Reading a nanobody interface through its side chains

The target was UPF0235 protein A2227_04950 from the Patescibacteria group, or possibly one domain of it: MLSEFKKQLAEKKELYLRLKIRPGAGANKIKEIMSDDTVKIDIAAAPVKGKANDELAKFLAREFSVPRKNVIILSGAADKTKLVKILTKL

The starting binder was a nanobody, numbered here sequentially along its chain: QVQLVESGGGLVQAGGSLRLSCAASGITDRNYYIGWYRQAPGKERELVAGIDLLSGLIYYADSVKGRFTISRDNAKNTVYLQMNSLKPEDTAVYYCAATKVSRVNPTYWGQGTQVTVSS

Predicted complex (target, then binder):
Amino acid sequence: MLSEFKKQLAEKKELYLRLKIRPGAGANKIKEIMSDDTVKIDIAAAPVKGKANDELAKFLAREFSVPRKNVIILSGAADKTKLVKILTKL
Amino acid sequence: QVQLVESGGGLVQAGGSLRLSCAASGITDRNYYIGWYRQAPGKERELVAGIDLLSGLIYYADSVKGRFTISRDNAKNTVYLQMNSLKPEDTAVYYCAATKVSRVNPTYWGQGTQVTVSS
């Protein structure tokens, strides 16, 4: 599901993602990619923003094979819609 | 082709205000993040404020929170940066940039506008 995003990250060493988050889910899961390229994600963490953001960052770090510190929430830390930047170490 | 033109820079005394404009053309959908960046001599370019056109989410750097306000006029495809309570350390070239937030993330930069805050 994320193959084009992973290609962007591999080639350009950075990736911007718009995400729509559903906290309080039973598991972390990529649900769908919307027509505007927003990625819908279920997060297995309480809908307390600090917990869901931390779990999201850990999930994305594993998904994109980058260190946790390379997943940066640029906007929407207190919102279910988020803009995230992912970087690789070159 | 996306093009960005900044305006509104100038010389202002400390405590004063300026309003920067970023006129965007070639943006065919709302799937862009518009950022205001600044670069002072000898320093790296830093993001000071940004707006996601699709969601309306706004970002401010800690150094400008409460003093700068980003806004947009959708009818004119223009993003504004209202800069109040200006300080000499705000002196920099200010750039507007647009990043397409899709599966490929091209970024387009304006030419920059100088802001100089005298003490």

The site on the target ran from a helix bearing Glu4, Phe5 and Gln8, across strands bearing Tyr16, Arg18, Ile33, Asp37, Leu74, Ser75 and Leu83, to loop residues such as Asp36. The nanobody met it with all three of its binding loops. CDR1 lay near Arg18 and Leu83, CDR2 stretched from Arg18 to Leu74, and CDR3 reached across Tyr16 to the helix. Each step replaced one or two binder residues in the best design so far and was compared with that design. All structures and outcomes here were computed, and remain predictions untested by experiment.

The first step, Leu54Gly + Asn105Gln, gave a poorer predicted binder. In the starting design, Leu54 of CDR2 rested against the target's Arg18 and Asp36, while Asn105 of CDR3 hydrogen-bonded to Gln8 and the backbone of Tyr16. The variant could not be placed reliably on the target. Glycine removes a side chain and loosens the backbone, which may have mattered, but the two replacements could not be judged separately.

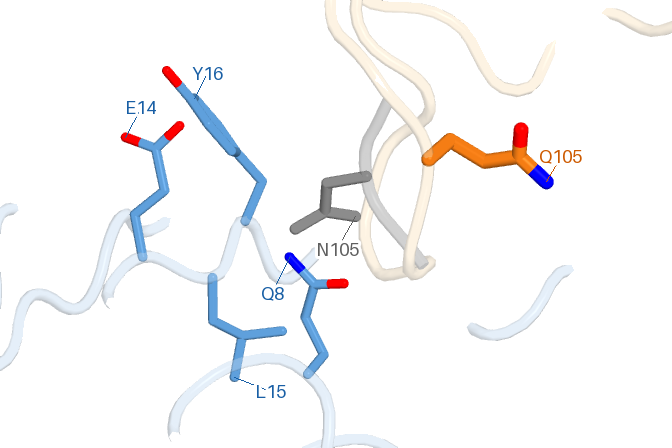
Asn105Gln near the target's Gln8, Leu15 and Tyr16, overlaid on the earlier pose, with the old side chain gray, the new one orange and target residues blue. In every panel, a dashed line is a polar contact in that particular model; only those that persist from model to model count as bonds in the text.

With Leu54Ala + Asn105Leu, the modelled interaction got weaker, and again the pose was uncertain. Alanine is probably too short to cover Arg18 and Asp36 on the target, and leucine lacks the amide with which the binder's Asn105 could hydrogen-bond. Either loss could have contributed, and the starting design was kept.

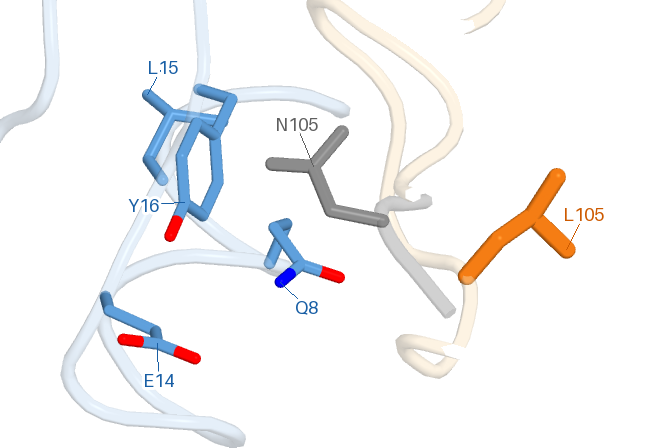
Asn105Leu, overlaid on the earlier pose, near the target's Gln8, Leu15 and Tyr16.

Asp52Ser, in CDR2, was predicted to diminish binding greatly. The binder's Asp52 had formed a salt bridge with the target's Arg18, and with a neutral serine there the model found no dependable pose. Since this was the only replacement, it suggested that the charge pair helped to anchor the whole complex.

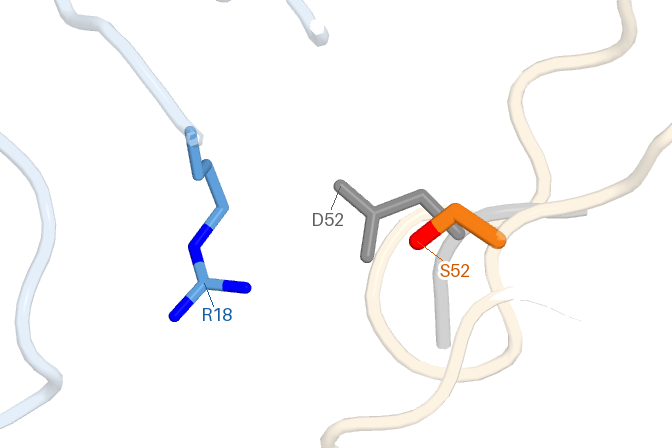
Asp52Ser beside the target's Arg18.

Tyr33Phe, in CDR1, made a better predicted binder. The tyrosine had packed against the target's Leu83, and phenylalanine did so while also reaching Tyr16. Removing the hydroxyl plausibly suited these largely nonpolar neighbours. Elsewhere, the binder's Ile58 gained a backbone hydrogen bond to Ser75, Leu57 traded contact with Asp79 for Lys82, and Val101 drew away from Leu83. Phe33 was carried forward.

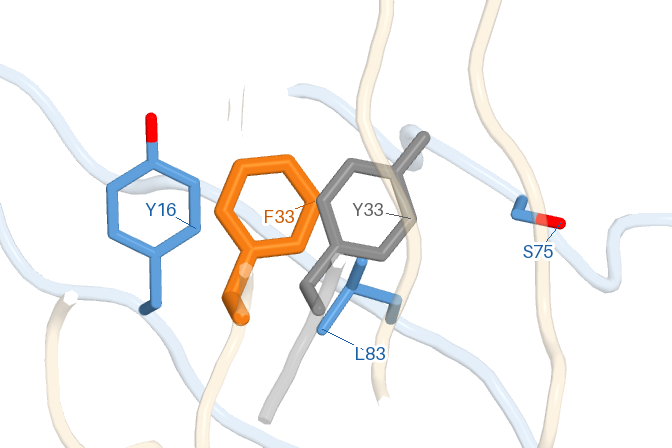
Tyr33Phe among the target's Tyr16, Ser75 and Leu83.

The modelled interaction became much weaker with Asp52Asn + Leu57Lys, and no trustworthy pose emerged. Asparagine has nearly the shape of aspartate but no charge to pair with the target's Arg18. Lysine, meanwhile, put a positive charge where the binder's Leu57 had lain over Ser75, Thr81, Lys82 and Leu83. The result agreed with a need for the salt bridge, though the lysine may have added to the loss.

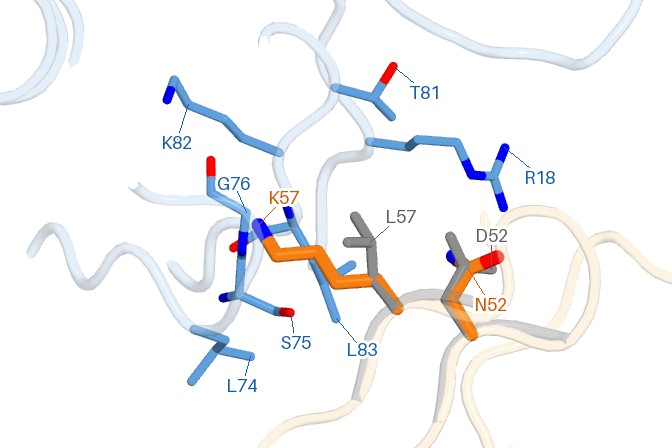
Asp52Asn + Leu57Lys, overlaid on the earlier pose, with the target's Arg18, Ser75, Thr81, Lys82 and Leu83.

Ser55Ala + Ser102Phe produced a far poorer predicted binder. Position 55 only grazed the target's Arg18 and Thr81, before and after. Ser102 in CDR3, however, had hydrogen-bonded to the target backbone at Tyr16, Arg18 and Asp37. Phenylalanine lay against Phe5 and Asp37 without those bonds, and the binder's Arg103 lost its salt bridge to Asp37. A bulky ring in a snug polar spot seemed the likelier cause, although it was not tested alone.

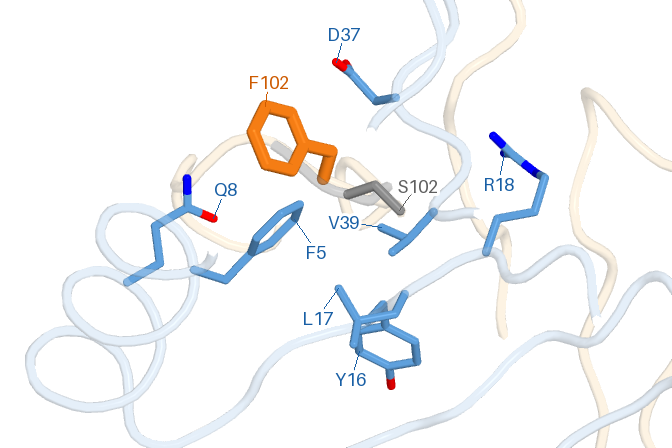
Ser102Phe with the target's Phe5, Tyr16, Arg18 and Asp37.

Asp52Gln + Val104His was predicted to diminish binding sharply, leaving the placement of the nanobody in doubt. Glutamine again removed the charge facing the target's Arg18. The binder's Val104 had sat against Glu4 and Gln8 on the helix, with a backbone hydrogen bond to Gln8. Because losing Asp52 alone had already been so costly, little could be learned about the histidine.

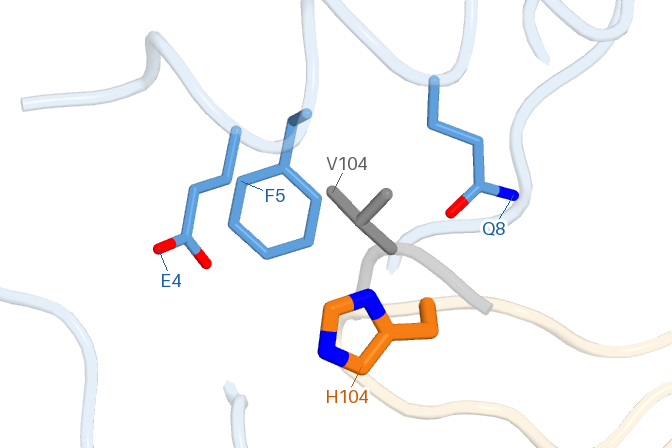
Val104His beside the target's Glu4, Phe5 and Gln8.

Under Leu54Lys + Ser102His, the modelled interaction got much weaker. The binder's new lysine kept contact with the target's Arg18 and even formed a salt bridge with Asp36. Histidine touched Asp37 but lost the serine's hydrogen bonds to the target backbone, and the binder's Ile58 lost its bond to Ser75. A new charge pair was thus no guarantee of improvement. Crowding at position 102 may have outweighed it, or lysine may have been uncomfortable beside the positive Arg18.

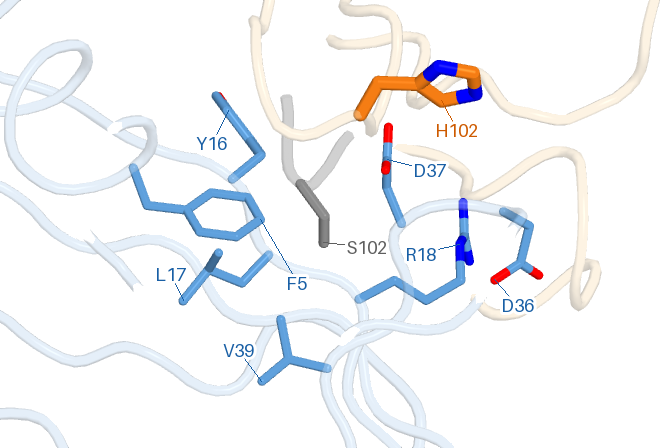
Ser102His with the target's Tyr16, Arg18, Asp36 and Asp37.

Phe33Leu + Val101Ile was predicted to boost binding. The binder's Leu33 kept the contacts with the target's Tyr16 and Leu83, so these did not require an aromatic ring. Isoleucine, one carbon larger than valine, held on to Leu17 and Arg18 and extended to Tyr16. Together they probably fitted the strand surface more closely, and both entered the best design so far.

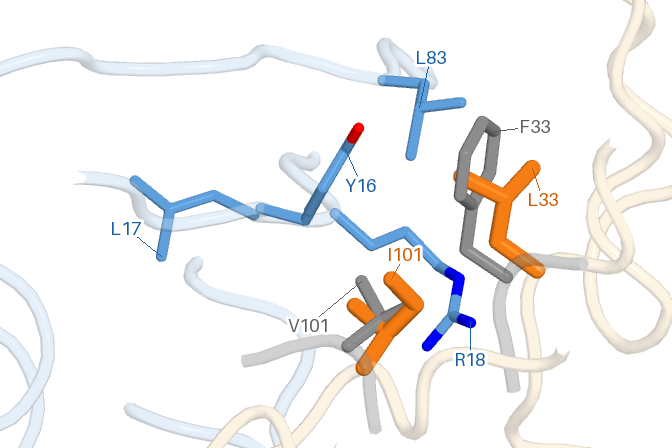
Phe33Leu + Val101Ile against the target's Tyr16, Leu17, Arg18 and Leu83.

Asn31Ser left predicted binding about the same. The asparagine in CDR1 had hydrogen-bonded to the target's Arg18 and the backbone of Asp36, whereas serine merely brushed Arg18. Those bonds apparently added little net benefit, perhaps because water could serve the same groups equally well. Asn31 was retained.

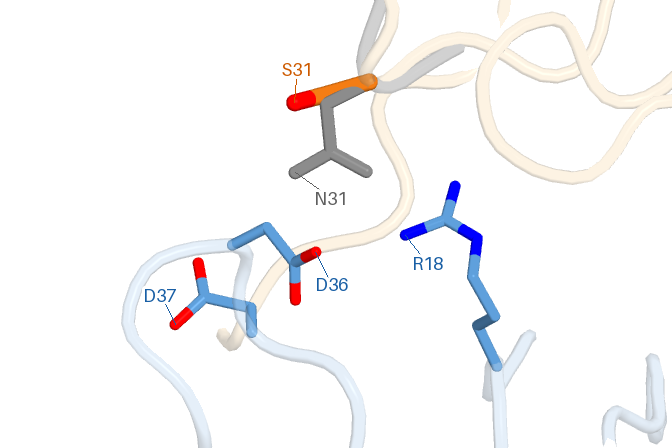
Asn31Ser near the target's Arg18, Asp36 and Asp37.

The variant carrying Leu57Met was a poorer predicted binder. Methionine kept the leucine's contacts with the target's Ser75, Thr81 and Lys82 and added Leu83, while the binder's Ser102 stopped packing against Asp37. These contacts did not readily explain the outcome. One possibility is that the more flexible methionine cost more to hold in place.

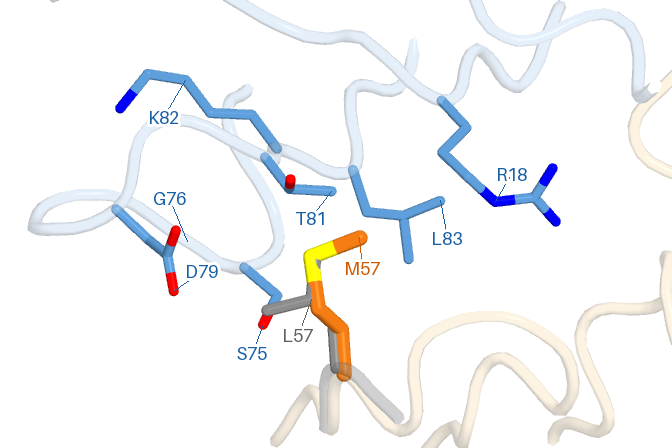
Leu57Met over the target's Ser75, Thr81, Lys82 and Leu83.

Tyr59Asn + Arg103Ile weakened the modelled interaction. The binder's Arg103 had lain along the target's Glu4, Phe5 and Ile33 and formed a salt bridge with Asp37. Isoleucine kept some packing and made a backbone hydrogen bond to Asp37, but could not pair with its charge. In CDR2, Asn59 still touched the target's Leu74, though Ile58 lost its bond to Ser75. Either region could have been responsible.

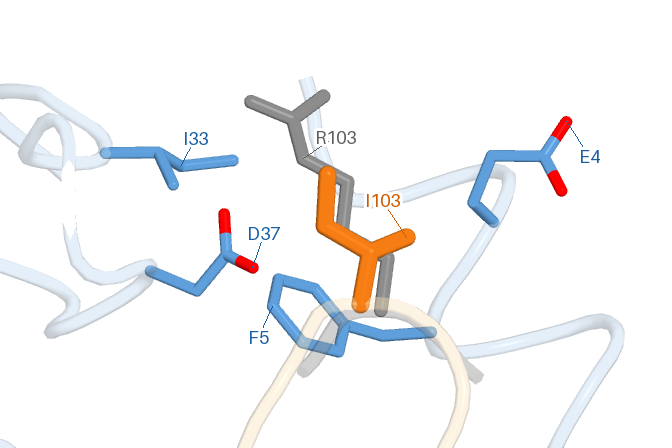
Arg103Ile with the target's Glu4, Phe5, Ile33 and Asp37.

Tyr32Glu was predicted to diminish binding. This CDR1 tyrosine had scarcely reached the target's Arg18, and glutamate made no lasting contact at all. Other binder residues shifted: Asn31 exchanged its bond to the Asp36 backbone for one to Asp37, Leu33 gave up Leu83 as Ile101 gained it, and Arg103 stopped packing against Glu4. The tyrosine may therefore have acted indirectly, by supporting the loops.

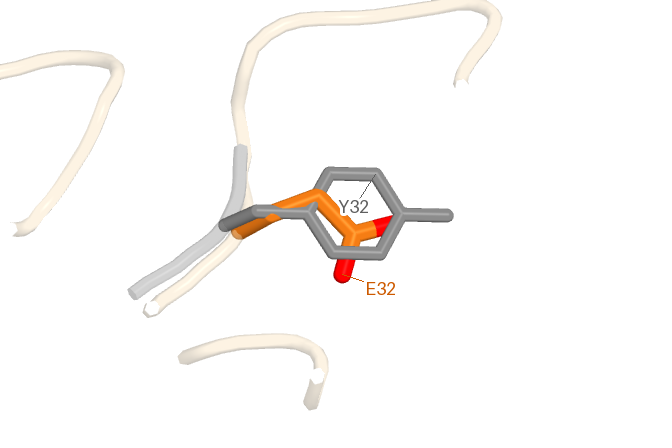
Tyr32Glu, with no target residue close enough to be drawn.

A far poorer predicted binder came from Ser55Lys + Tyr59Asn. Lysine pressed against the target's Arg18 and Thr81, bringing like charges together, and asparagine offered Leu74 less nonpolar surface than tyrosine had. The binder's Leu57 and Ile58 both let go of Ser75, and Ile101 lost Leu17. Both variants containing Asn59 had lost the Ile58 bond, hinting that Tyr59 helped to seat this part of CDR2, though neither isolated its role.

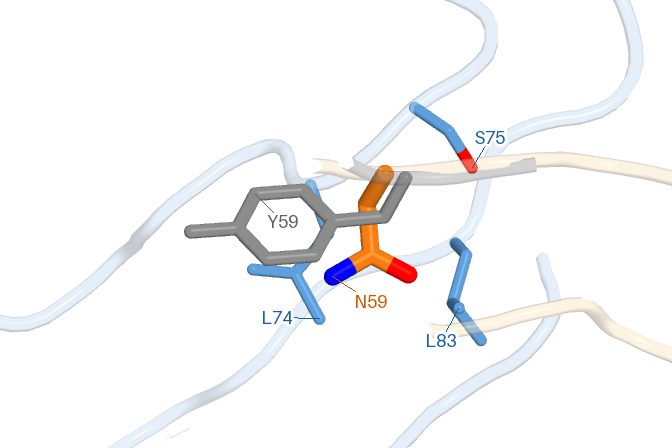
Tyr59Asn near the target's Leu74, Ser75 and Leu83.

With Asn105Leu on its own, the modelled interaction got much weaker. The binder's asparagine had packed against the target's Gln8 and Tyr16, bonding to the first through its own backbone and to the second at the target's backbone. Leucine made neither bond and only skimmed Gln8 and Lys12, while the binder's Leu33 lost Leu83. As the two side chains are similar in size, the missing polar amide was the likely reason.

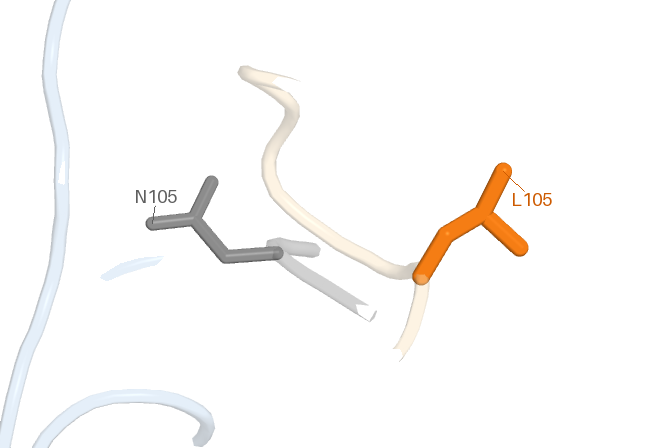
Asn105Leu, with the earlier binder overlaid on the new pose and no target residue near enough to be drawn.

Asp52Tyr + Leu57Ser was predicted to diminish binding severely, and the model could not settle on a pose. Tyrosine put a large neutral ring opposite the target's Arg18, and serine removed most of the side chain covering Ser75, Thr81 and Lys82. The effects were inseparable, but the result matched those of the earlier variants lacking the binder's Asp52.

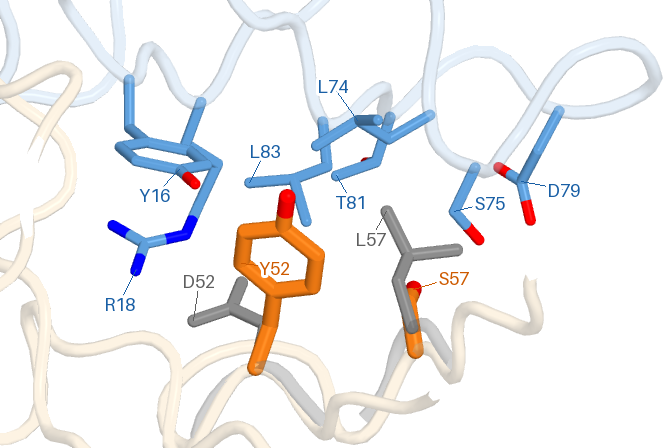
Asp52Tyr + Leu57Ser, overlaid on the earlier pose, with the target's Arg18, Ser75, Thr81 and Leu83.

Arg103Ser yielded a poorer predicted binder. Serine lost both the packing against the target's Glu4, Phe5 and Ile33 and the salt bridge to Asp37, leaving only a faint contact with Gln8. The binder's Asn105 also lost its backbone bond to Gln8. Arginine seemed to suit this spot in two ways, with a long stem for the nonpolar residues and a positive tip for the acidic ones.

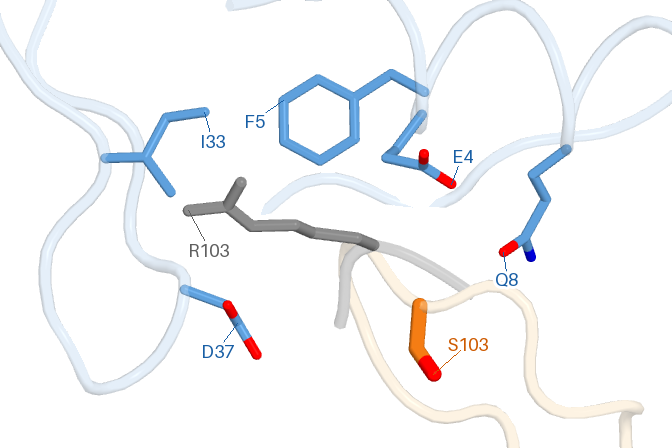
Arg103Ser with the target's Glu4, Phe5, Gln8, Ile33 and Asp37.

The modelled interaction got stronger with Thr99Ile + Asn105Gln. The binder's Thr99 had by then only a marginal contact with the target's Tyr16, and isoleucine packed against it. Glutamine preserved the asparagine's hydrogen bonds to Gln8 and the Tyr16 backbone while reaching Leu15 as well. Both were carried forward, with the credit undivided. Gln105 had also appeared in the first step, so the loss there may have come from Gly54, although the surrounding sequence differed.

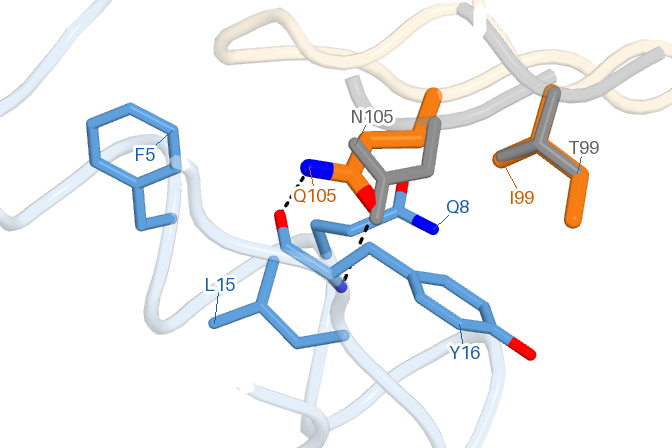
Thr99Ile + Asn105Gln with the target's Phe5, Gln8, Leu15 and Tyr16.

Leu57Asp was predicted to diminish binding. Aspartate hydrogen-bonded to the target's Ser75 and the backbone of Gly76, but gave up the leucine's packing on Thr81 and Lys82. The binder's Asp52 picked up contacts with Ser75 and Leu83, while Ile58 lost its bond to Ser75, and Asn31 and Leu54 lost Asp36. The new polar contacts apparently did not repay the lost packing and the rearrangement, so Leu57 stayed.

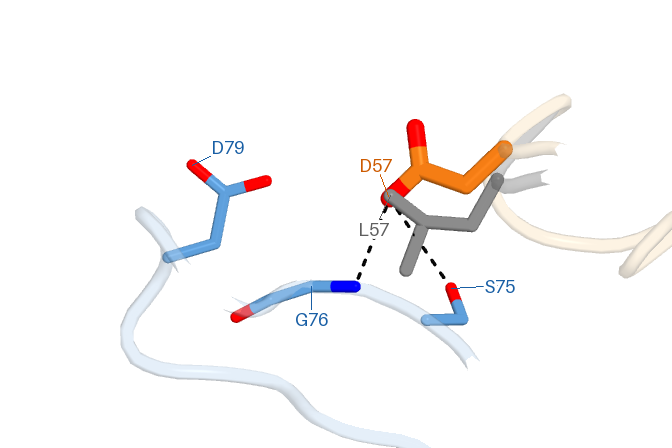
Leu57Asp near the target's Ser75, Gly76 and Asp79, with the earlier binder overlaid on the new pose.

The best design overall carried Tyr33Leu + Thr99Ile + Val101Ile + Asn105Gln. It was a far better predicted binder than the starting nanobody, and its interface was modelled with confidence. Its sequence was: QVQLVESGGGLVQAGGSLRLSCAASGITDRNYLIGWYRQAPGKERELVAGIDLLSGLIYYADSVKGRFTISRDNAKNTVYLQMNSLKPEDTAVYYCAAIKISRVQPTYWGQGTQVTVSS

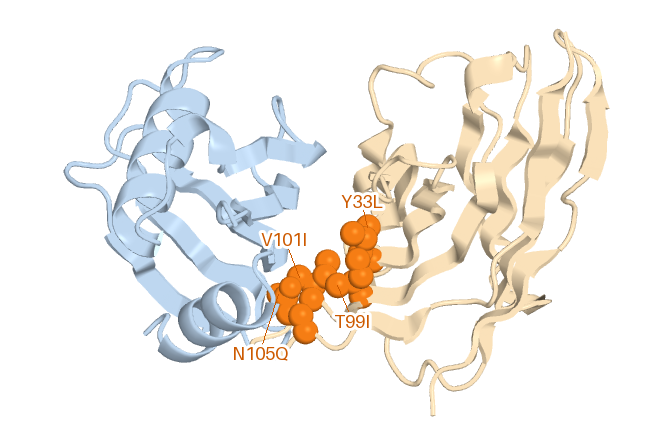
The final complex, with the target pale blue, the binder pale orange and the side chains that differ from the start shown as orange spheres.

Taken together, the predictions favored a binder that matched the target's charges at two places. Aspartate at binder position 52 paired with Arg18, and every variant without it was a far poorer predicted binder. Arginine at position 103 paired with Glu4 and Asp37 while covering Phe5 and Ile33. Between them, the predictions favored nonpolar side chains around the target's Tyr16, Leu17 and Leu83, with leucine at binder position 33 and isoleucines at 99 and 101. The target's Tyr16 also hydrogen-bonded to the binder's framework Tyr37 in the final complex.

Where the binder met the target's backbone, the preference was for polar side chains: an amide at position 105 and, on evidence from paired replacements, a small serine at 102. In CDR2, leucine at 57 fared better than methionine or aspartate, and no variant lacking Leu54 or Tyr59 improved the design. Position 31 tolerated serine, whereas Tyr32 was worth keeping despite its slight contact. The predictions argued against removing either paired charge, putting leucine at 105 and, less certainly, placing rings at 102 or lysines beside Arg18. They favored modest changes that refined the nonpolar fit and left the main polar contacts intact.